The target was the STY0301 family protein from Gilliamella apicola.

Target sequence: MLNNTKKIILFFSLLLAIVSTNCQAQEQTSTPVVSCPATMSDGHSVYSFYTASLYDSPVWNGIELVPDIDNKDRLRWTLNSTINPYFVCSYNEGHSIVFHIKQASYCEVINTPKQARCMP

Starting nanobody, numbered sequentially along its chain: QVQLQESGGGLVQAGGSLRLSCAASGSISSNDDMGWYRQAPGKEREFVAGIDGDGITYYADSVKGRFTISRDNAKNTVYLQMNSLKPEDTAVYYCAVLLIASGDTVVVTLPEYAYWGQGTQVTVSS

This is the structural model for those sequences.
Amino acid sequence: MLNNTKKIILFFSLLLAIVSTNCQAQEQTSTPVVSCPATMSDGHSVYSFYTASLYDSPVWNGIELVPDIDNKDRLRWTLNSTINPYFVCSYNEGHSIVFHIKQASYCEVINTPKQARCMP
Amino acid sequence: QVQLQESGGGLVQAGGSLRLSCAASGSISSNDDMGWYRQAPGKEREFVAGIDGDGITYYADSVKGRFTISRDNAKNTVYLQMNSLKPEDTAVYYCAVLLIASGDTVVVTLPEYAYWGQGTQVTVSS
């Protein structure tokens, strides 16, 4: 009886340790201003997102901005009041979605899992 | 499905004026960007002027102070007022529409995110 009770207490302690190690605070400070959808459809086929680009001014006359972070994990563009940002989500087969960004402090592409967004 | 109809091109003497119009029809909204490009023989197509959904205007340096872009959202029409024309303004002028997503809901497909007119000739004689 006591040995079985002590074994049960040890198992509960181990379970609490496992739960504690799963408790990581991943803080998100705000909702994205825009997010690139993971897929898009033309009503016939579905295309997967693969990257994003940022332009200053409309893409017709826009200058493609160089990211201020560019490594294996992410691209990031820090924005300021001199930039008129257009965010271009690129999909397979040459499809794109274009957002005109009004109020964001940065945009980024995260490589794992592949996604892109602009944050307030 | 956006269709663009340009008009107002022609022959004009240097120092003269022309007004180009481009009527857009189909799946277009006041949120979309509209603009003008031009292409002279043997040169690449170049940006001239643009206007966004908020009415903010953009100009190439070569046309600032001489050209004015405007739009009439009720008619889905964009205009280019061209004053103090120079021989180097001679080109085919193309209207263009860029479809702009609003939030996370608009699907845009190639070639439909940038639509082009057939062009209108502007010739400025010296």
């Amino acid at each position: 009886m006591l040995n079985n009770t002590k074994k049960i207490i040890l198992f509960f302690s181990l379970l609490l340790a496992i739960v504690s190690t799963n408790c990581q605070a991943q803080e998100q400070t705000s909702t994205p201003v825009v997010s690139c959808p993971a897929t898009m459809s033309d009503g016939h086929s579905v295309y997967s997102f693969y990257t994003a680009s940022l332009y200053d001014s409309p893409v017709w006359n826009g200058i493609e901005l160089v990211p201020d972070i560019d490594n294996k994990d992410r691209l990031r563009w820090t924005l300021n009041s001199t930039i008129n940002p257009y965010f271009v989500c690129s999909y397979n087969e040459g499809h794109s979605i274009v957002f005109h960004i009004k109020q964001a402090s940065y945009c980024e592409v995260i490589n794992t899992p592949k996604q892109a967004r602009c944050m307030p | 499905q956006v269709q663009l109809q340009e008009s107002g091109g022609g022959l004009v003497q240097a120092g003269g004026s022309l007004r180009l119009s481009c009527a857009a029809s189909g799946s277009i909204s006041s949120n979309d960007d509209m603009g003008w490009y031009r292409q002279a023989p043997g040169k690449e197509r170049e940006f001239v002027a643009g206007i966004d959904g908020d009415g903010i205007t953009y100009y190439a340096d070569s046309v600032k102070g001489r050209f004015t872009i405007s739009r009439d959202n009720a008619k889905n029409t964009v205009y280019l007022q061209m004053n103090s024309l120079k021989p180097e303004d001679t080109a085919v002028y193309y209207c263009a529409v860029l479809l702009i997503a609003s939030g996370d809901t608009v699907v845009v497909t190639l070639p439909e995110y940038a639509y082009w007119g057939q062009g209108t000739q502007v010739t400025v004689s010296s």

All structures and binding outcomes described here were computed rather than measured.

## Trial 1: P111N

Variant P111N was predicted to behave as a binder equivalent to the starting design. Neither proline nor asparagine at this CDR3 position kept a steady contact with the target, which probably explains the indifference. The starting sequence remained the working design.

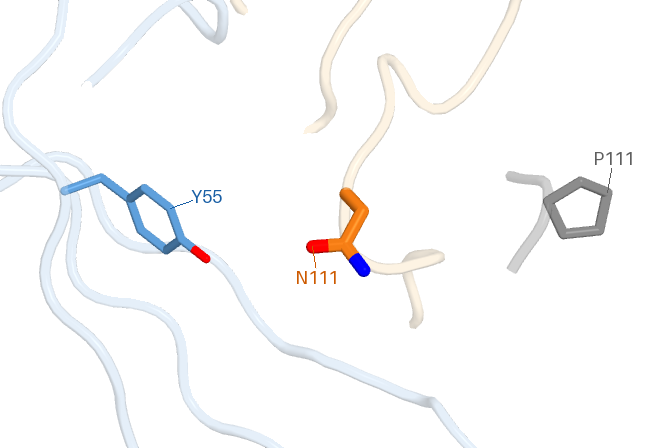
P111N near target Y55, with the old binder laid onto the new pose, the old side chain in gray, the new in orange and target residues in blue. Throughout, dashed lines are the polar contacts of just the one model drawn; a bond that most other predictions lack is treated as absent in the text.

## Trial 2: D33N + A101F

Carrying D33N + A101F, the binder was severely impaired in predicted binding. In CDR1, D33 had rested against target W60 and Y86 and hydrogen-bonded to Y86. In CDR3, A101 had lain against target F99 and formed a backbone hydrogen bond with target V98. The variant could not be placed reliably, and it was dropped. Lost charge, added bulk or both may have been responsible.

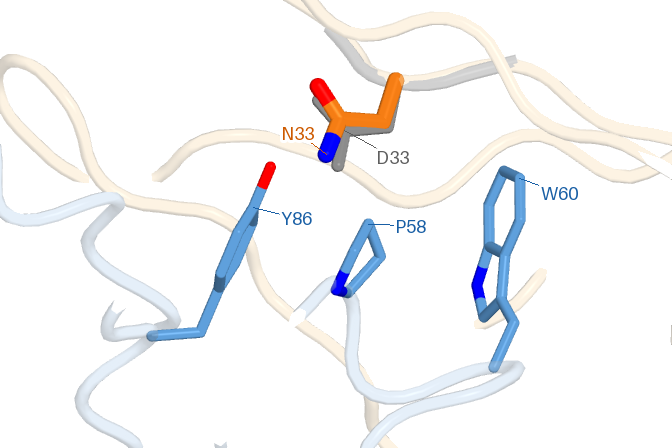
D33N laid onto the earlier pose, with target P58, W60 and Y86.

## Trial 3: T109A

With T109A introduced, the computed affinity for the target held steady. T109 in CDR3 had only grazed target H95, whereas alanine settled against target M40 and H95. The threonine hydroxyl seemed dispensable, but the closer fit brought no evident benefit, and T109 was kept.

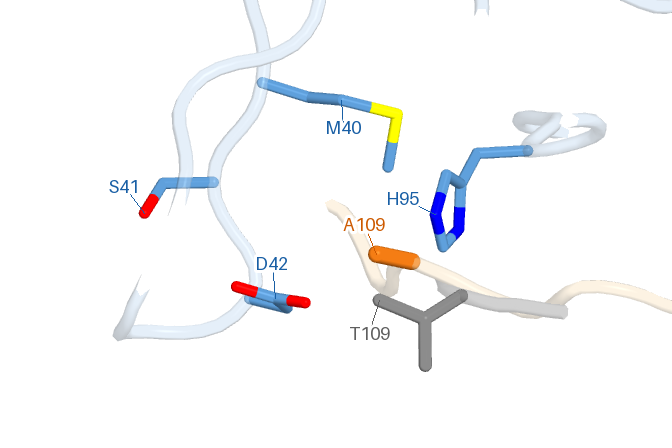
T109A with target M40, S41, D42 and H95.

## Trial 4: Y113L

Provided Y113L was present, the binder's hold on the target was predicted to tighten. The CDR3 tyrosine had leaned on target S96, while leucine met V59, a better partner for a nonpolar side chain. In the binder's framework, Y37 gained a hydrogen bond to the backbone of target N61, and F47 reached target W60, so better overall seating may have contributed. This variant became the working design.

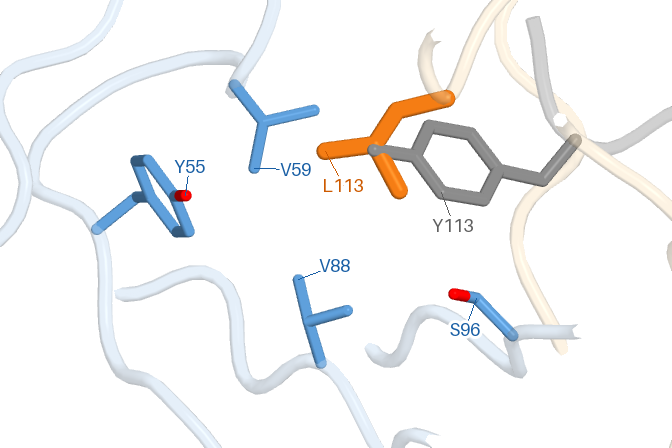
Y113L with target Y55, V59, V88 and S96, the old binder laid onto the new pose.

## Trial 5: I100V

With I100V in place, predicted binding fell. I100 in CDR3 had touched target Y86, V98 and H100. Valine, one carbon shorter, lay against target F99 and H100 and no longer engaged Y86 or V98. The extra reach of isoleucine apparently mattered, and it was retained.

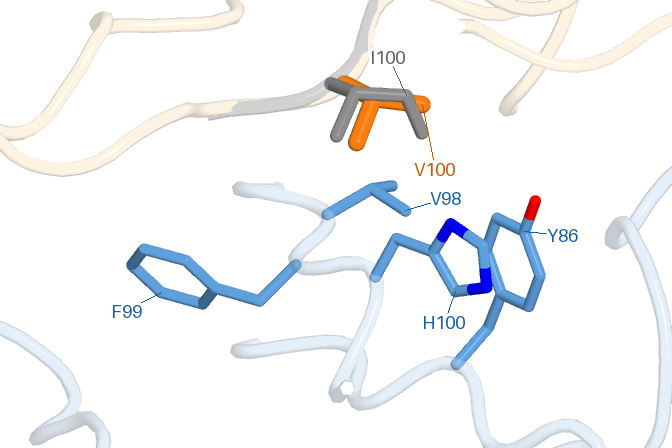
I100V with target Y86, V98, F99 and H100.

## Trial 6: D52E + L113Q

Variant D52E + L113Q behaved in the prediction as a badly compromised binder. D52 in CDR2 had only brushed target Y86 and H100, and the longer glutamate hydrogen-bonded to target N84 and Y86. Glutamine at 113, however, lost leucine's contact with target V59. The pose shifted, parting binder Y37 from the target N61 backbone and binder L98 from target V98. The new hydrogen bonds apparently could not offset these losses, and neither substitution was kept.

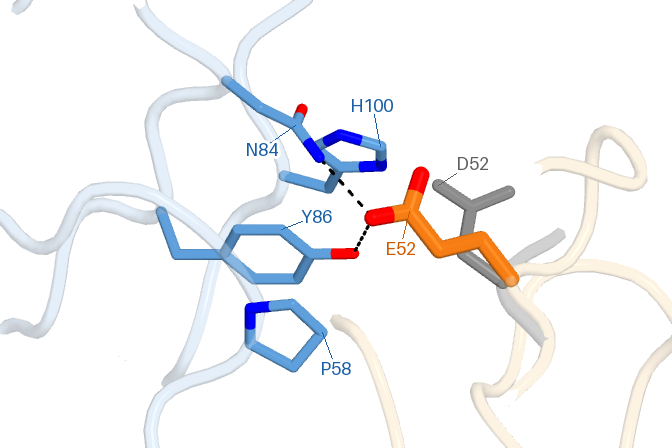
D52E with target P58, N84, Y86 and H100, the old binder laid onto the new pose.

## Trial 7: P111N + A114F

Carrying P111N + A114F, the binder was improved in predicted binding relative to the working design. A114 in CDR3 had scarcely reached target W60, whereas phenylalanine lay against both V59 and W60. N111 only skimmed target E93 and G94, and binder Y37 lost its hydrogen bond to target N61.

Since P111N alone had been neutral in the starting design, the aromatic ring covering a hydrophobic patch was the likelier cause, although A114F was never tried alone. Both substitutions joined Y113L in the working design.

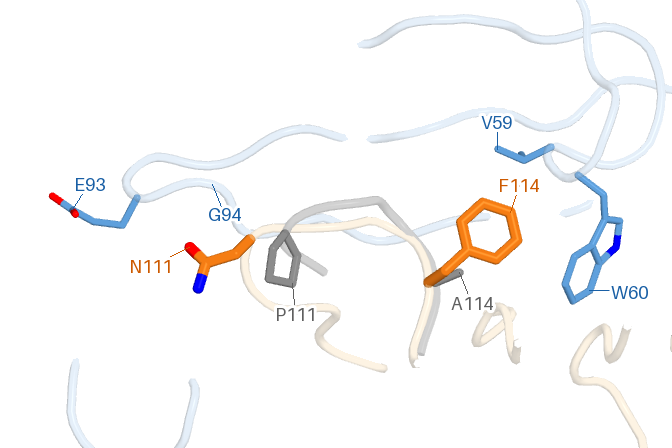
A114F + P111N with target V59, W60, E93 and G94.

## Trial 8: I100V + T105E

With I100V + T105E introduced, the modelled affinity fell. Valine again exchanged target Y86 and V98 for F99 and H100, while position 105 in CDR3 made no lasting contact as either residue. The result resembled that of I100V alone, suggesting that the shortened side chain was the main cost. The pair was set aside.

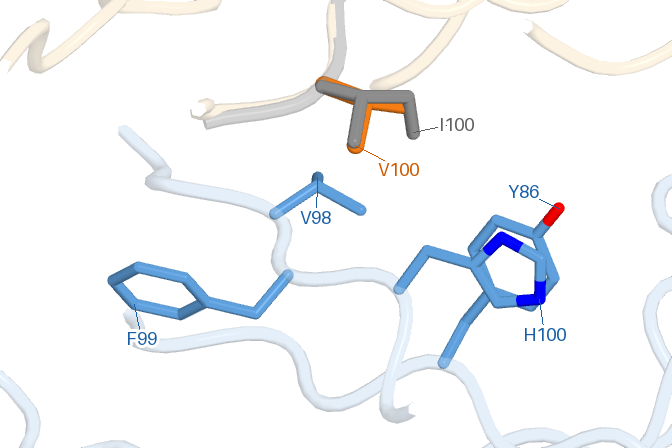
I100V with target Y86, V98, F99 and H100.

## Trial 9: I100V + F114E

Once I100V + F114E was present, the binder's predicted hold loosened greatly. Valine made the same exchange as before, and glutamate at 114 kept target W60 but lost V59. The pose moved: binder L113 reached target S96, but Y37 lost its hydrogen bond to target W60, F47 left that tryptophan, and binder Y58 left target P58. The decline exceeded those of the earlier I100V variants, suggesting that a charge suited this hydrophobic patch poorly. Neither substitution was adopted.

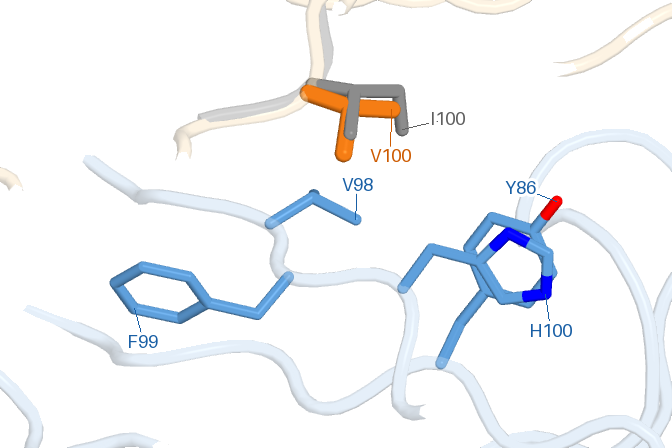
I100V with target Y86, V98, F99 and H100.

## Trial 10: Y58E + V108T

With Y58E + V108T in place, computed binding fell sharply. Y58 in CDR2 had rested on target P58 and hydrogen-bonded to target N84, but glutamate only grazed S57, P58 and N61. In CDR3, the more polar threonine weakened the contact of V108 with target M40, and binder L113 replaced L98 against target V98. Losing tyrosine's ring and hydroxyl together was plausibly costly, though the substitutions were not separated. Both were discarded.

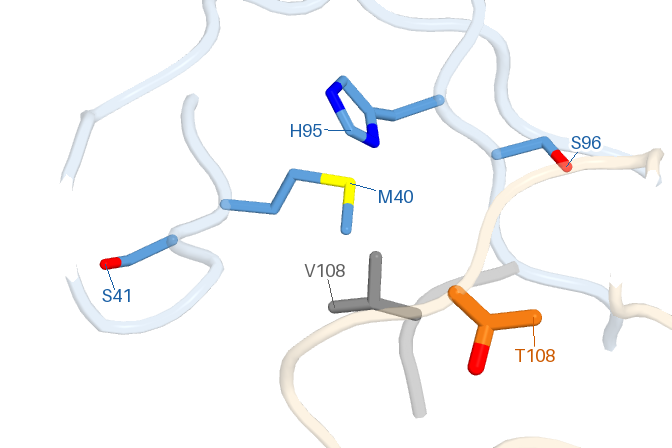
V108T with target M40, S41, H95 and S96.

## Trial 11: I100S + N111S

Variant I100S + N111S was modelled as a gravely compromised binder and was not kept. No dependable pose emerged. N111 had made only glancing contacts, whereas I100 had covered target Y86 and V98. Because even valine had been unfavorable at 100, the small, polar serine there was the more probable cause.

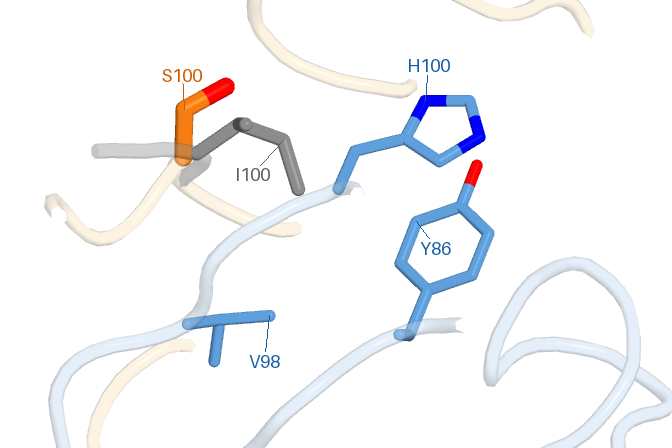
I100S laid onto the earlier pose, with target Y86, V98 and H100.

## Trial 12: L98A

Carrying L98A, the binder was heavily impaired in predicted binding. L98 in CDR3 had bridged target V59, Y86 and V98, and alanine held none of them. Binder A96 also lost target W60, although binder L113 gained closer contact with target V59. Truncation probably left a hollow in the nonpolar core of the interface, and leucine stayed.

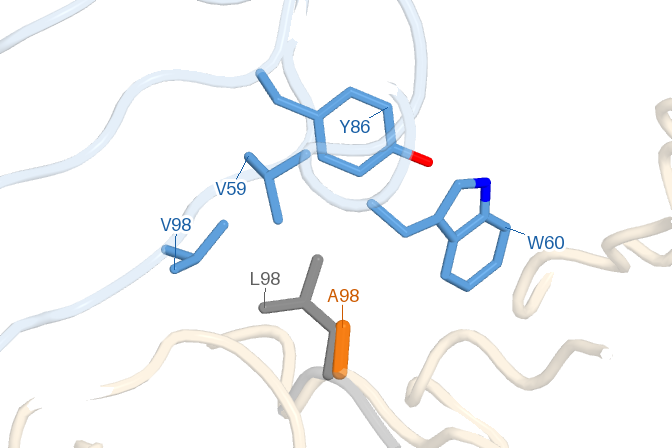
L98A with target V59, W60, Y86 and V98.

## Trial 13: V106Y + V108Q

With V106Y + V108Q introduced, the predicted affinity was essentially unchanged. These CDR3 valines had touched target I97 and M40, respectively. Tyrosine found no steady partner, and glutamine only brushed target H95 and S96. The original contacts thus seemed dispensable, which pointed toward Y58E as the larger problem in trial 10. The working design kept its valines.

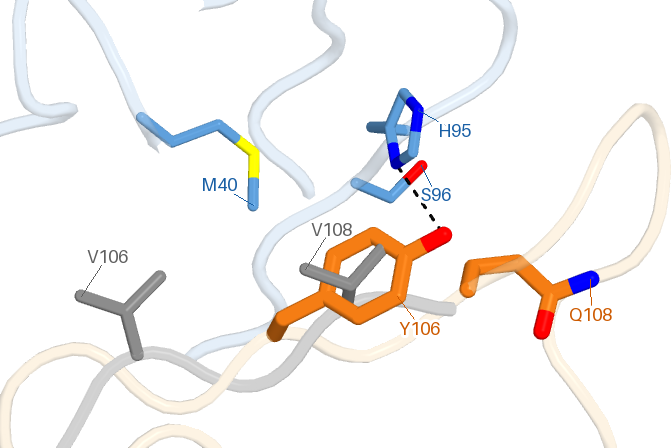
V106Y + V108Q with target M40, H95 and S96, the old binder laid onto the new pose.

## Trial 14: N31I

When N31I was present, the binder's hold was predicted to loosen drastically, and the variant could not be positioned with confidence. N31 in CDR1 had made no steady contact with the target, so contacts did not explain the result. Asparagine may have supported the shape of the loop, and it was retained.

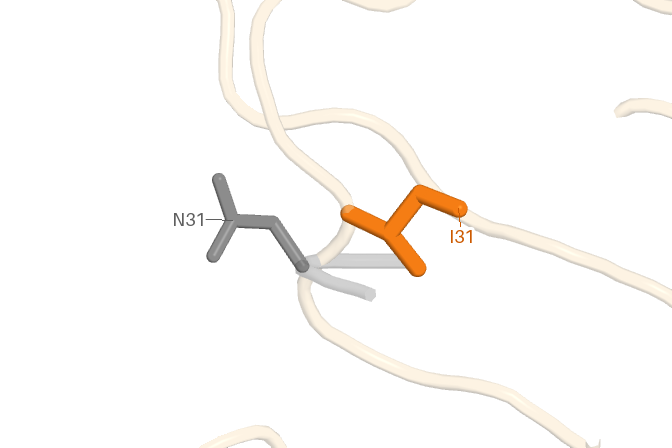
N31I, with no target residue close enough to be drawn.

## Trial 15: D52V + L113T

With D52V + L113T in place, modelled binding dropped steeply. Valine at 52 remained marginal, grazing target P58 and Y86. L113 had lightly touched target V59, V88, S96 and V98, whereas threonine hydrogen-bonded to the side chain and backbone of S96. Binder I100 gained target F99, but binder A96 lost target W60.

As in trial 6, new hydrogen bonds accompanied a poorer prediction. Both trials removed D52 and made position 113 polar, so the effects could not be untangled. The pair was dropped.

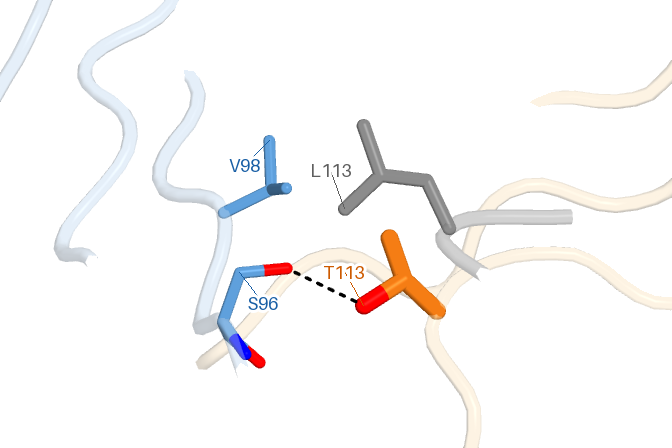
L113T with target S96 and V98, the old binder laid onto the new pose.

## Trial 16: D33Q

Variant D33Q was predicted to be a much weaker binder than the working design. Glutamine preserved the contacts with target W60 and Y86, including the hydrogen bond, and added target P58. Yet binder A96 lost target W60, and binder L98 lost target Y86 and V98. The longer side chain may have displaced its neighbors, or the missing charge, also absent in D33N, may have mattered. Aspartate stayed.

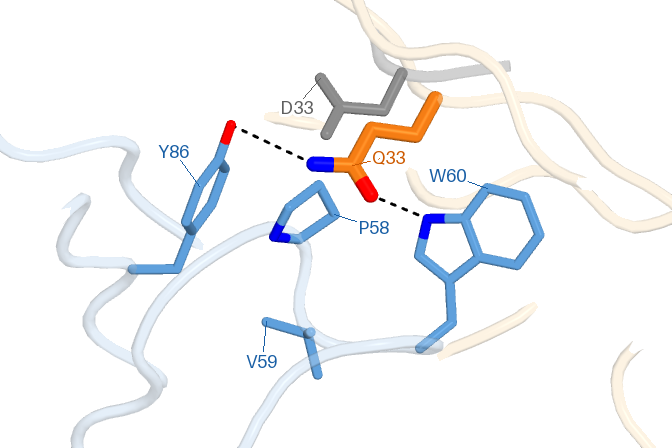
D33Q with target P58, V59, W60 and Y86.

## Trial 17: L98M

Carrying L98M, the binder was greatly impaired in computed binding. Methionine kept target V59 and Y86 and reached P58 and W60, but gave up target V98, while binder A96 again lost W60. Taken with L98A, this suggested that the site needed leucine's branched shape as well as its hydrophobicity. Methionine was not adopted.

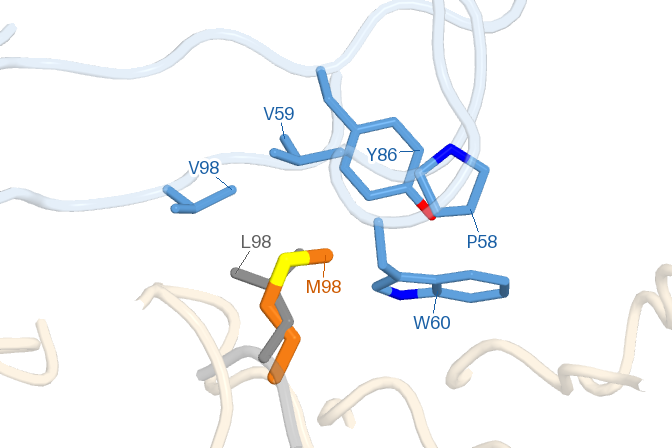
L98M with target P58, V59, W60, Y86 and V98.

## The final design and the target's preferences

The best design overall was that of trial 7, carrying P111N + Y113L + A114F. It was predicted to bind far better than the starting nanobody, with moderate confidence in the modelled interface.

Final sequence: QVQLQESGGGLVQAGGSLRLSCAASGSISSNDDMGWYRQAPGKEREFVAGIDGDGITYYADSVKGRFTISRDNAKNTVYLQMNSLKPEDTAVYYCAVLLIASGDTVVVTLNELFYWGQGTQVTVSS

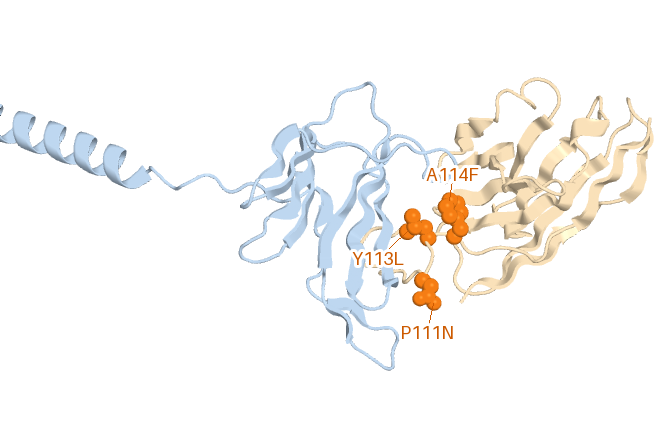
The whole final complex, with the target in pale blue, the binder in pale orange and side chains differing from the start as orange spheres.

The predictions favored close nonpolar coverage of target V59, W60, Y86 and V98. On the binder, that meant leucine at 98, isoleucine at 100, leucine rather than tyrosine at 113 and, probably, an aromatic ring at 114, with Y37, F47 and A96 gathered around target W60.

Polar contacts completed the favored interface: binder D33 with target Y86, binder Y58 with target N84, and binder Y37 with the target W60 backbone. A salt bridge from binder D54 to target K102 and backbone hydrogen bonds from binder A101 and T109 to target V98 and S96 were also present, though not tested separately. Binder positions 106, 108, 109 and 111 tolerated some change.

The predictions argued against shortening the binder's side chains at 98 or 100, methionine at 98, replacing D33 or N31 and, less directly, polar residues at 113 or glutamate at 58 or 114. Above all, they favored preserving the fit of the hydrophobic core over adding contacts that came at its expense.